# Editing a minibinder against a DUF4440 domain-containing protein

The binder covers the edge and neighbouring face of a β-sheet in its target, a DUF4440 domain-containing protein. This surface offers exposed backbone, a small hydrophobic patch and several acidic side chains.

Target sequence: MADDPDLEAMARDELSRAMTLRWQDLRGIVPWGDTFEGISPAGRYVEVERSYIWAAEEGGDILCEVAVYGGPSRYDHGARASAMIPRAV

Starting minibinder, 90 residues: HRKIRRFGVEVRPIAELSDGTVIFNVRVIVIDEDEDDDGKEEEREYYLTATLDKDGNMTVELLKNQKFKDEDEREKALRFLLRILAGALQ

Every structure here, and every gain, loss or lack of change, is a computational estimate rather than a measurement.

At the start, the binder's first strand pairs with the sheet edge, its Arg5 and Phe7 making backbone hydrogen bonds to target Thr35 and Gly33. The binder's helix crosses the face, where its Lys76, Arg79 and Arg83 form salt bridges with target Glu47, Glu49 and Glu65, and its Phe80 and Ile84 cover the patch around target Pro31. Each round edits the best design so far, called the reference.

## Round 1: R12E and R83K

R12E with R83K ranks better, and both are carried forward. On the binder's helix, Lys83 keeps arginine's hydrogen bond to target Ser51 and salt bridge to Glu65, while a close approach to target Arg80 disappears. Less repulsion may help, though R12E could contribute despite having no steady target contact.

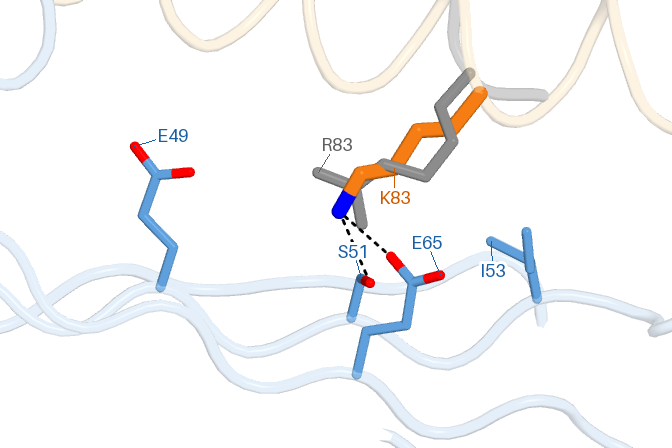
R83K beside target Glu49, Ser51, Ile53 and Glu65, with the old side chain gray, the new one orange and target residues blue. These views use one predicted model apiece and draw its polar contacts as dashes; the text goes by what most predictions agree on, which may be fewer bonds.

## Round 2: R2L and K76N

Predicted binding is weaker with R2L and K76N, so the reference stays. Binder Lys76 lies against target Thr35 and pairs with Glu47, whereas the shorter, neutral asparagine hardly reaches either. In the binder's opening loop, Leu2 rests on target Glu37 but loses arginine's hydrogen bond to that backbone and its contact with Phe36. Either edit could be responsible.

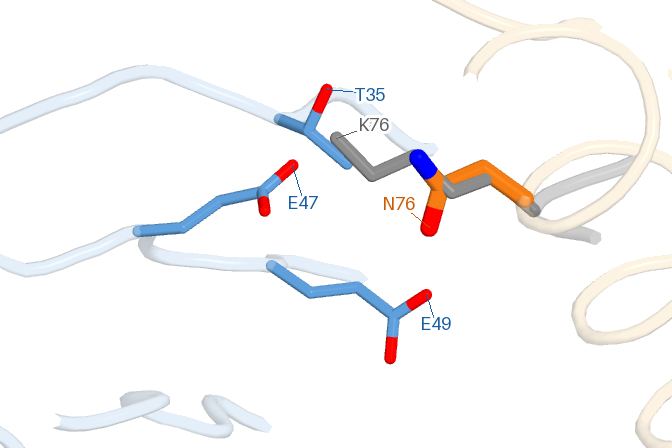
K76N with target Thr35, Glu47 and Glu49.

## Round 3: I4N

I4N is predicted to be harmful and is dropped. This binder strand residue trades packing against target Asp34 for a hydrogen bond to the Thr35 backbone, and helix contacts with target Ser73 and Arg74 also lapse. The new bond probably cannot repay the lost packing, since asparagine must give up water to make it.

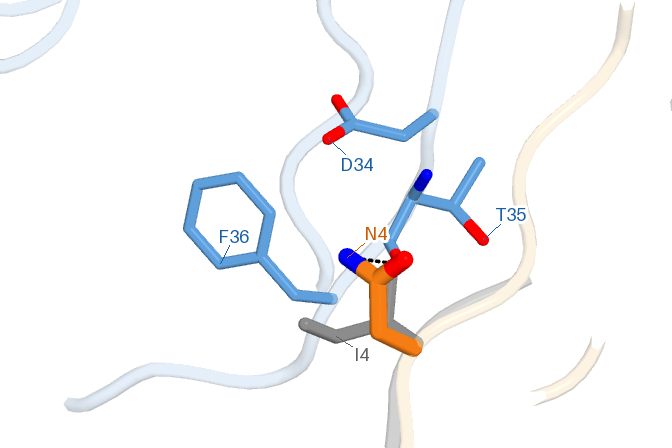
I4N with target Asp34, Thr35 and Phe36.

## Round 4: R2N, R5S, F7N and K83S

Together, R2N, R5S, F7N and K83S rank far worse and are discarded. The model cannot place this binder reliably, so its contacts are unknown. The edits shrink side chains along the pairing strand and its preceding loop, and remove the charge facing target Glu65, plausibly weakening both halves of the interface.

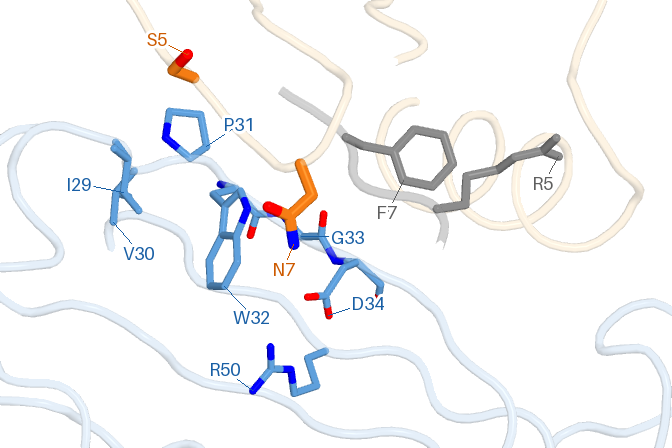
F7N and R5S laid onto the reference pose, with target Ile29, Val30, Pro31, Trp32, Gly33, Asp34 and Arg50.

## Round 5: R2K, K3L, R5S and F7L

With R2K, K3L, R5S and F7L, the design is far less likely to bind, by the model, and is set aside. No dependable binding arrangement emerges, although the helix sequence is untouched. Binder Arg5 and Phe7 bond to the target through their backbones, but side chains in this segment may hold the strand in shape for pairing.

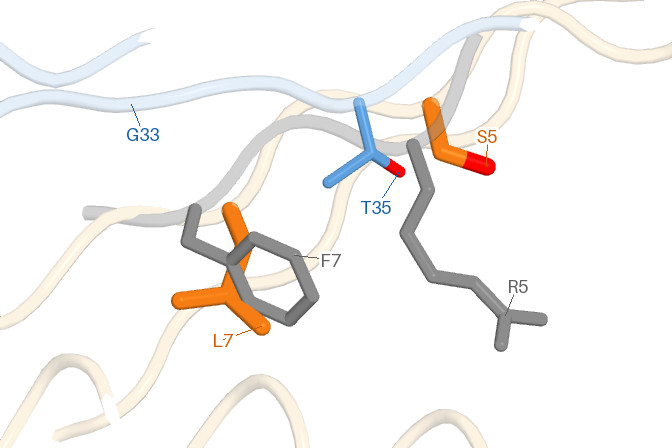
F7L and R5S overlaid on the reference pose, with target Gly33 and Thr35.

## Round 6: R5K

R5K is predicted to be harmless but brings no gain, so arginine stays. The backbone bond to target Thr35 survives, as expected when one long, positive side chain replaces another. Binder Arg79 loses its hydrogen bond to target Ser73 at no evident cost.

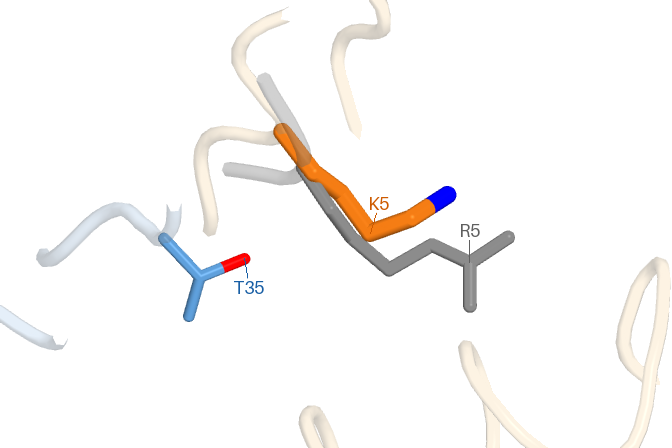
R5K beside target Thr35.

## Round 7: R5L and F7W

The pair R5L and F7W is predicted to impair binding and is not kept. Both binder positions retain their backbone bonds, and tryptophan adds packing against target Gly33 and Asp34, so the contacts do not readily explain the decline. Lost positive charge near an acidic surface, or the bulkier ring, may be to blame.

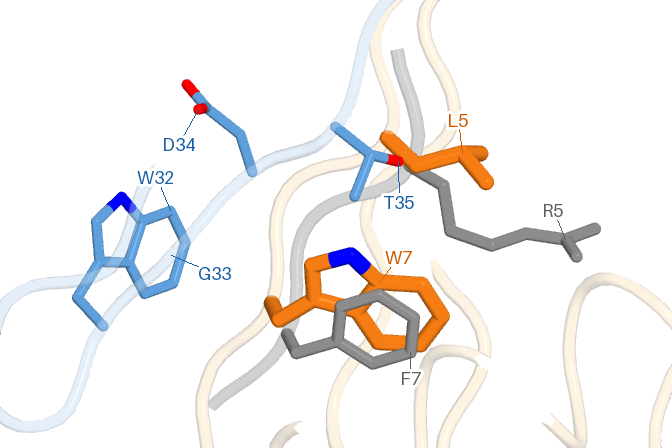
F7W and R5L with target Trp32, Gly33, Asp34 and Thr35.

## Round 8: V9A

V9A is predicted to be helpful and joins the reference. Valine and alanine alike only graze target Pro31. Elsewhere, binder Arg5 gains a hydrogen bond to target Thr35, while the helix loses packing against target Ser51 and Arg74. A smaller side chain may let the strand settle more comfortably.

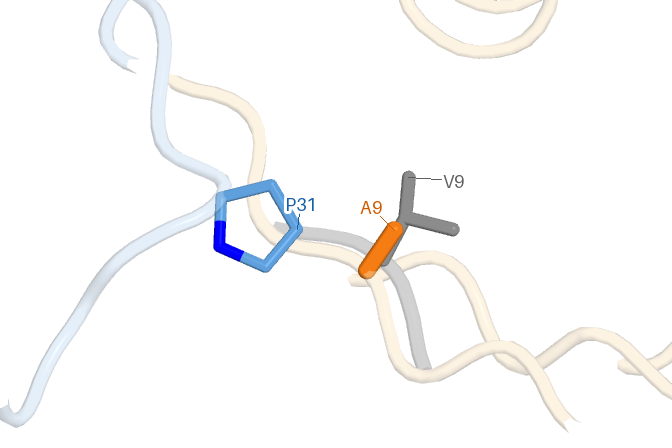
V9A beside target Pro31.

## Round 9: E33F

Predicted binding is stronger with E33F, which is carried forward. Neither side chain at this position on the binder's second strand steadily touches the target. Binder Ile4 does regain packing against target Asp34, and binder Lys83 adds a salt bridge to target Glu49. The effect is presumably indirect, perhaps from removing negative charge from a binder facing an acidic site.

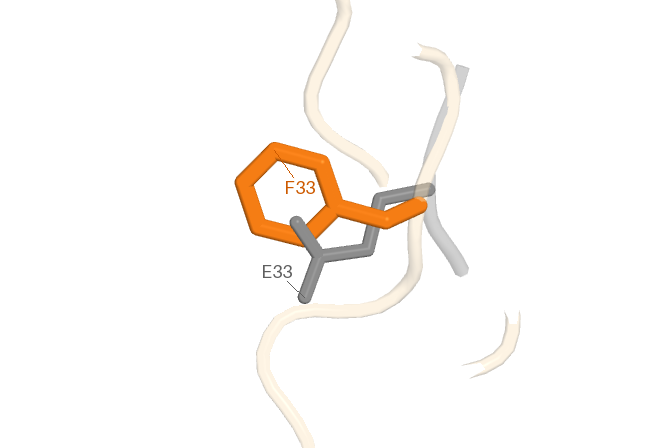
E33F, with no target residue close enough to draw.

## Round 10: R5K and E75Q

R5K with E75Q ranks about the same, leaving the reference unchanged. Binder Lys5 preserves strand pairing with target Thr35 but lacks arginine's additional bond there. Binder Glu75 only brushes target Ser73, and glutamine has no lasting contact, so apparently little is at stake.

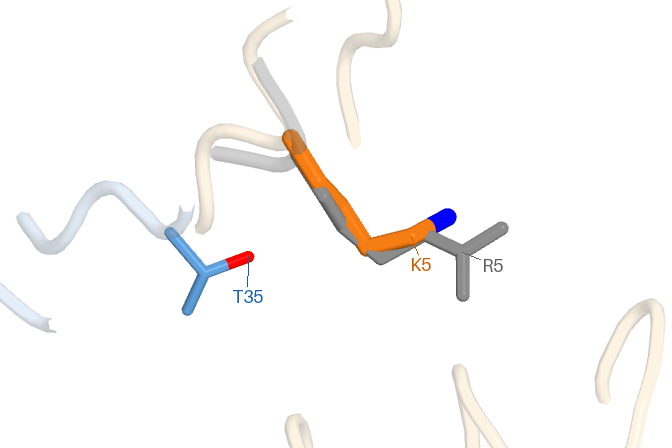
R5K next to target Thr35.

## Round 11: R2L, A9V, K76Y and K83F

Combining R2L, A9V, K76Y and K83F makes predicted binding much weaker, and none is retained. The modelled complex is too uncertain to read. Aromatic rings cannot replace the binder lysines' salt bridges to target Glu47, Glu49 and Glu65, which is a likely cause, but the variant also undoes V9A and removes binder Arg2.

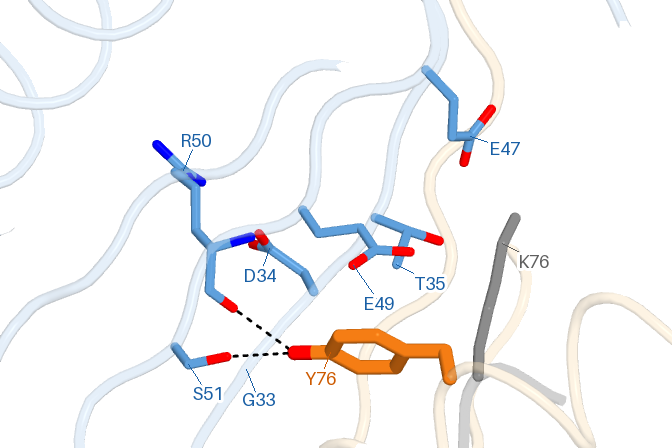
K76Y with target Gly33, Asp34, Thr35, Glu47, Glu49, Arg50 and Ser51.

## Round 12: R6N, G8E, E75T and K83S

R6N, G8E, E75T and K83S are predicted to be very harmful together, so the reference stands. There, binder Arg6 lies against target Trp32 and pairs with Asp34, while binder Lys83 pairs with target Glu49 and Glu65. The variant has no trustworthy placement. Losing both positive charges, and adding glutamate to the pairing strand, may spoil the match.

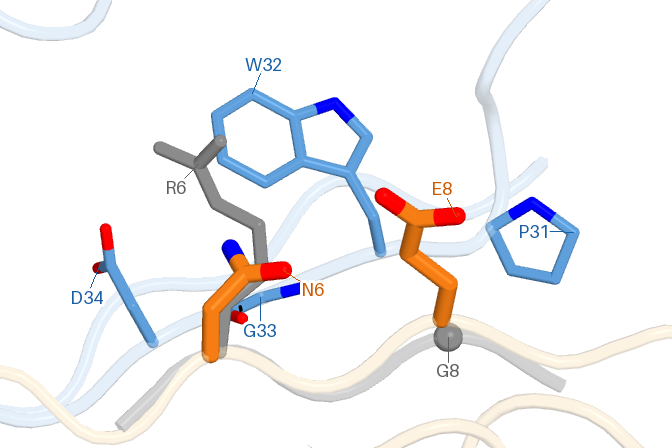
R6N and G8E with target Pro31, Trp32, Gly33 and Asp34.

## Round 13: I84V

I84V leaves predicted binding essentially unchanged and is not adopted in this round. Valine sits against target Pro31 as isoleucine does, suggesting that the smaller branched side chain is enough at this helix position. Binder Glu75 gains a salt bridge to target Arg74 without apparent benefit.

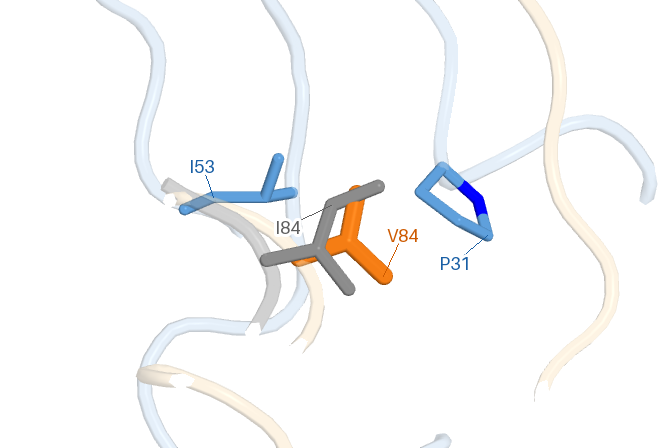
I84V with target Pro31 and Ile53.

## Round 14: R2D and E75A

The design with R2D and E75A ranks worse and is dropped. Binder Arg2 rests on target Phe36, albeit near the like-charged Arg50, whereas aspartate finds no stable partner. Since binder Glu75 has only a glancing contact to lose, position 2 is the likelier cause, though it is not tested alone.

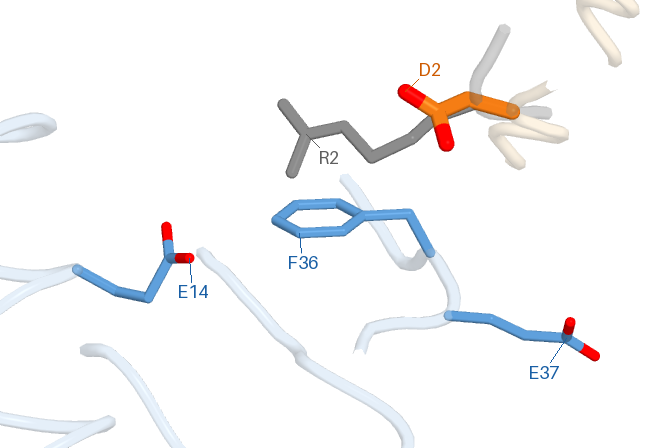
R2D with target Glu14, Phe36 and Glu37.

## Round 15: R27I

R27I is predicted to be neutral, and the reference stays. Neither arginine nor isoleucine at this position on the binder's second strand engages the target. Evidently not every positive charge on the binder matters to the prediction.

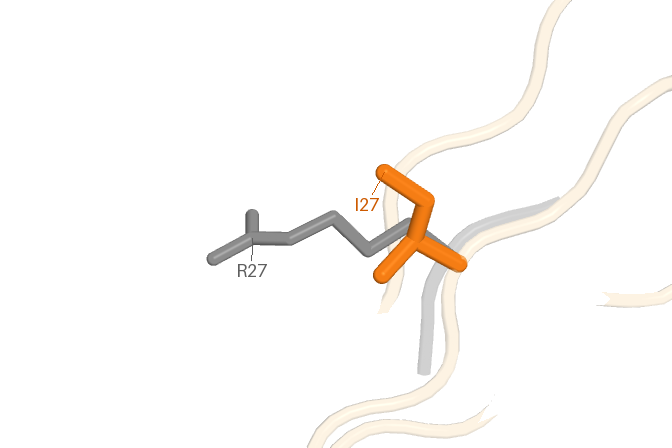
R27I, with no target residue near enough to show.

## Round 16: E43K, K76H, I84V and G87A

E43K, K76H, I84V and G87A are together predicted to improve binding, and all enter the reference. Binder His76 keeps lysine's contact with target Thr35 and replaces the Glu47 salt bridge with packing and hydrogen bonds to both Glu47 and Glu49. Its compact ring, with two nitrogens, seems well suited to these neighbouring carboxylates.

Binder Val84 still meets target Pro31, binder Ala87 skims target Trp54 and Ala56, and binder Lys43 makes no steady contact. Histidine is the most visible change, but the credit belongs to the set.

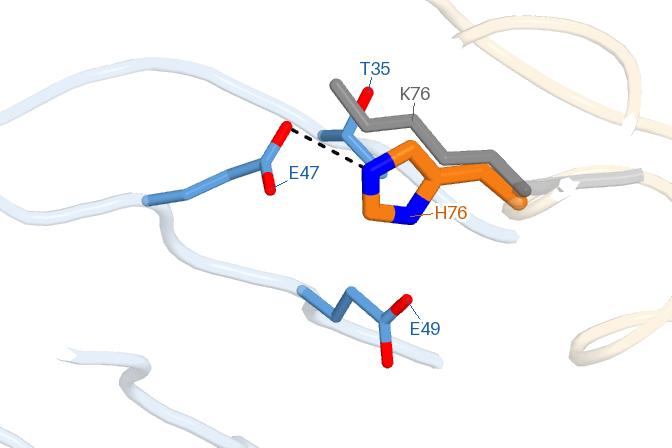
K76H with target Thr35, Glu47 and Glu49.

## Round 17: G8I, I14L, H76K and L82K

G8I, I14L, H76K and L82K make the design less likely to bind, by the model, and are discarded. Binder Lys76 recovers the salt bridge to target Glu47 but loses histidine's hold on Glu49. A new backbone bond from binder Ala9 to target Pro31 does not rescue it. This fits a preference for histidine, although binder Ile8, lightly touching the target, or the noncontacting positions 14 and 82 could also matter.

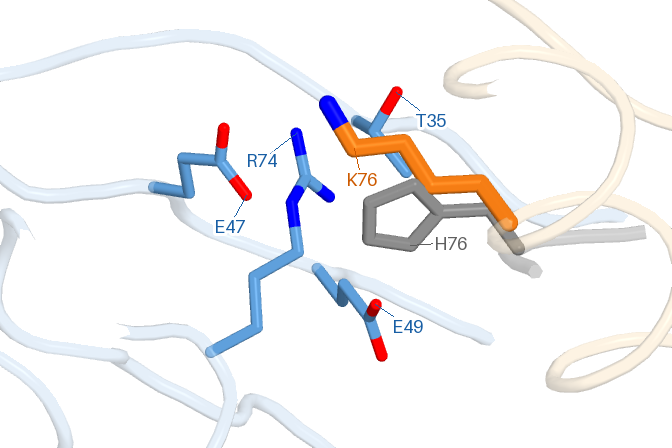
H76K with target Thr35, Glu47, Glu49 and Arg74.

## Round 18: A9V, H76Q, K83I and A87F

The combination A9V, H76Q, K83I and A87F ranks far worse and is not kept. Binder Gln76 hydrogen-bonds to target Glu47 but misses Glu49. Binder Ile83 trades the salt bridge with target Glu65 for packing on Ile53, and binder Phe87 lies against target Ile53, Ala55 and Leu63. The extra hydrophobic contact apparently cannot offset the lost polar interactions and the reversal of V9A.

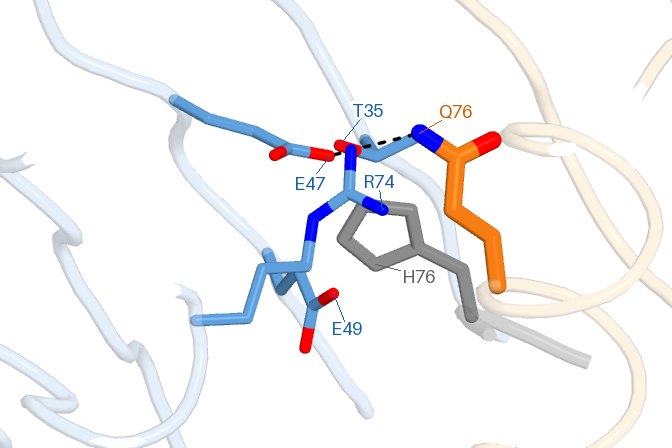
H76Q with target Thr35, Glu47, Glu49 and Arg74.

## The resulting design and what the target wants

The best design comes from round 16 and ranks far better than the start. It carries V9A, R12E, E33F, E43K, K76H, R83K, I84V and G87A.

Final sequence: HRKIRRFGAEVEPIAELSDGTVIFNVRVIVIDFDEDDDGKEEKREYYLTATLDKDGNMTVELLKNQKFKDEDEREHALRFLLKVLAAALQ

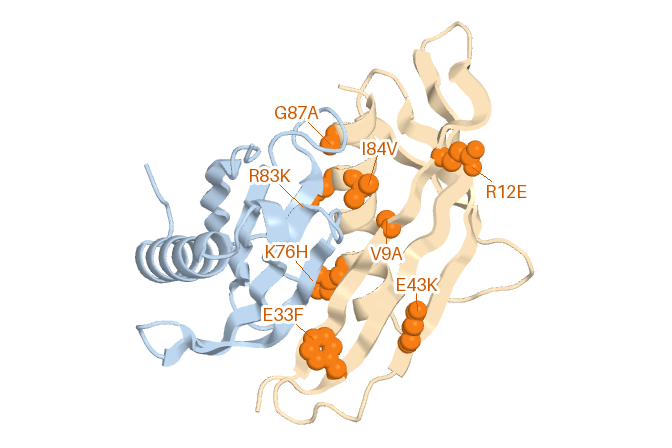
The final complex, with the target pale blue, the binder pale orange and side chains that differ from the start as orange spheres.

The predictions favor a strand that pairs with target Gly33 and Thr35 through the backbones of binder positions 7 and 5. The preferred binder keeps Phe7, accepts arginine or lysine at 5, and has alanine rather than valine at 9. Its Ile4 and Arg6 cover target Asp34, with the arginine also reaching Trp32, and its Arg2 rests on target Phe36.

On the helix, they favor partners for the target's glutamates: histidine at binder position 76 for Glu47 and Glu49, arginine at 79 for Glu49, and lysine at 83 for Glu65. Binder Phe80 and either valine or isoleucine at 84 cover target Pro31. The preferences at 2, 6, 7, 76 and 83 come from combined edits, and those at 79 and 80 rest on modelled contacts alone.

By the model, the things to avoid are asparagine at binder position 4, rewriting much of the pairing strand at once, and exchanging the helix's glutamate partners for hydrophobic bulk. More contact does not always mean stronger predicted binding, and a position away from the interface, such as binder residue 33, can still make a difference.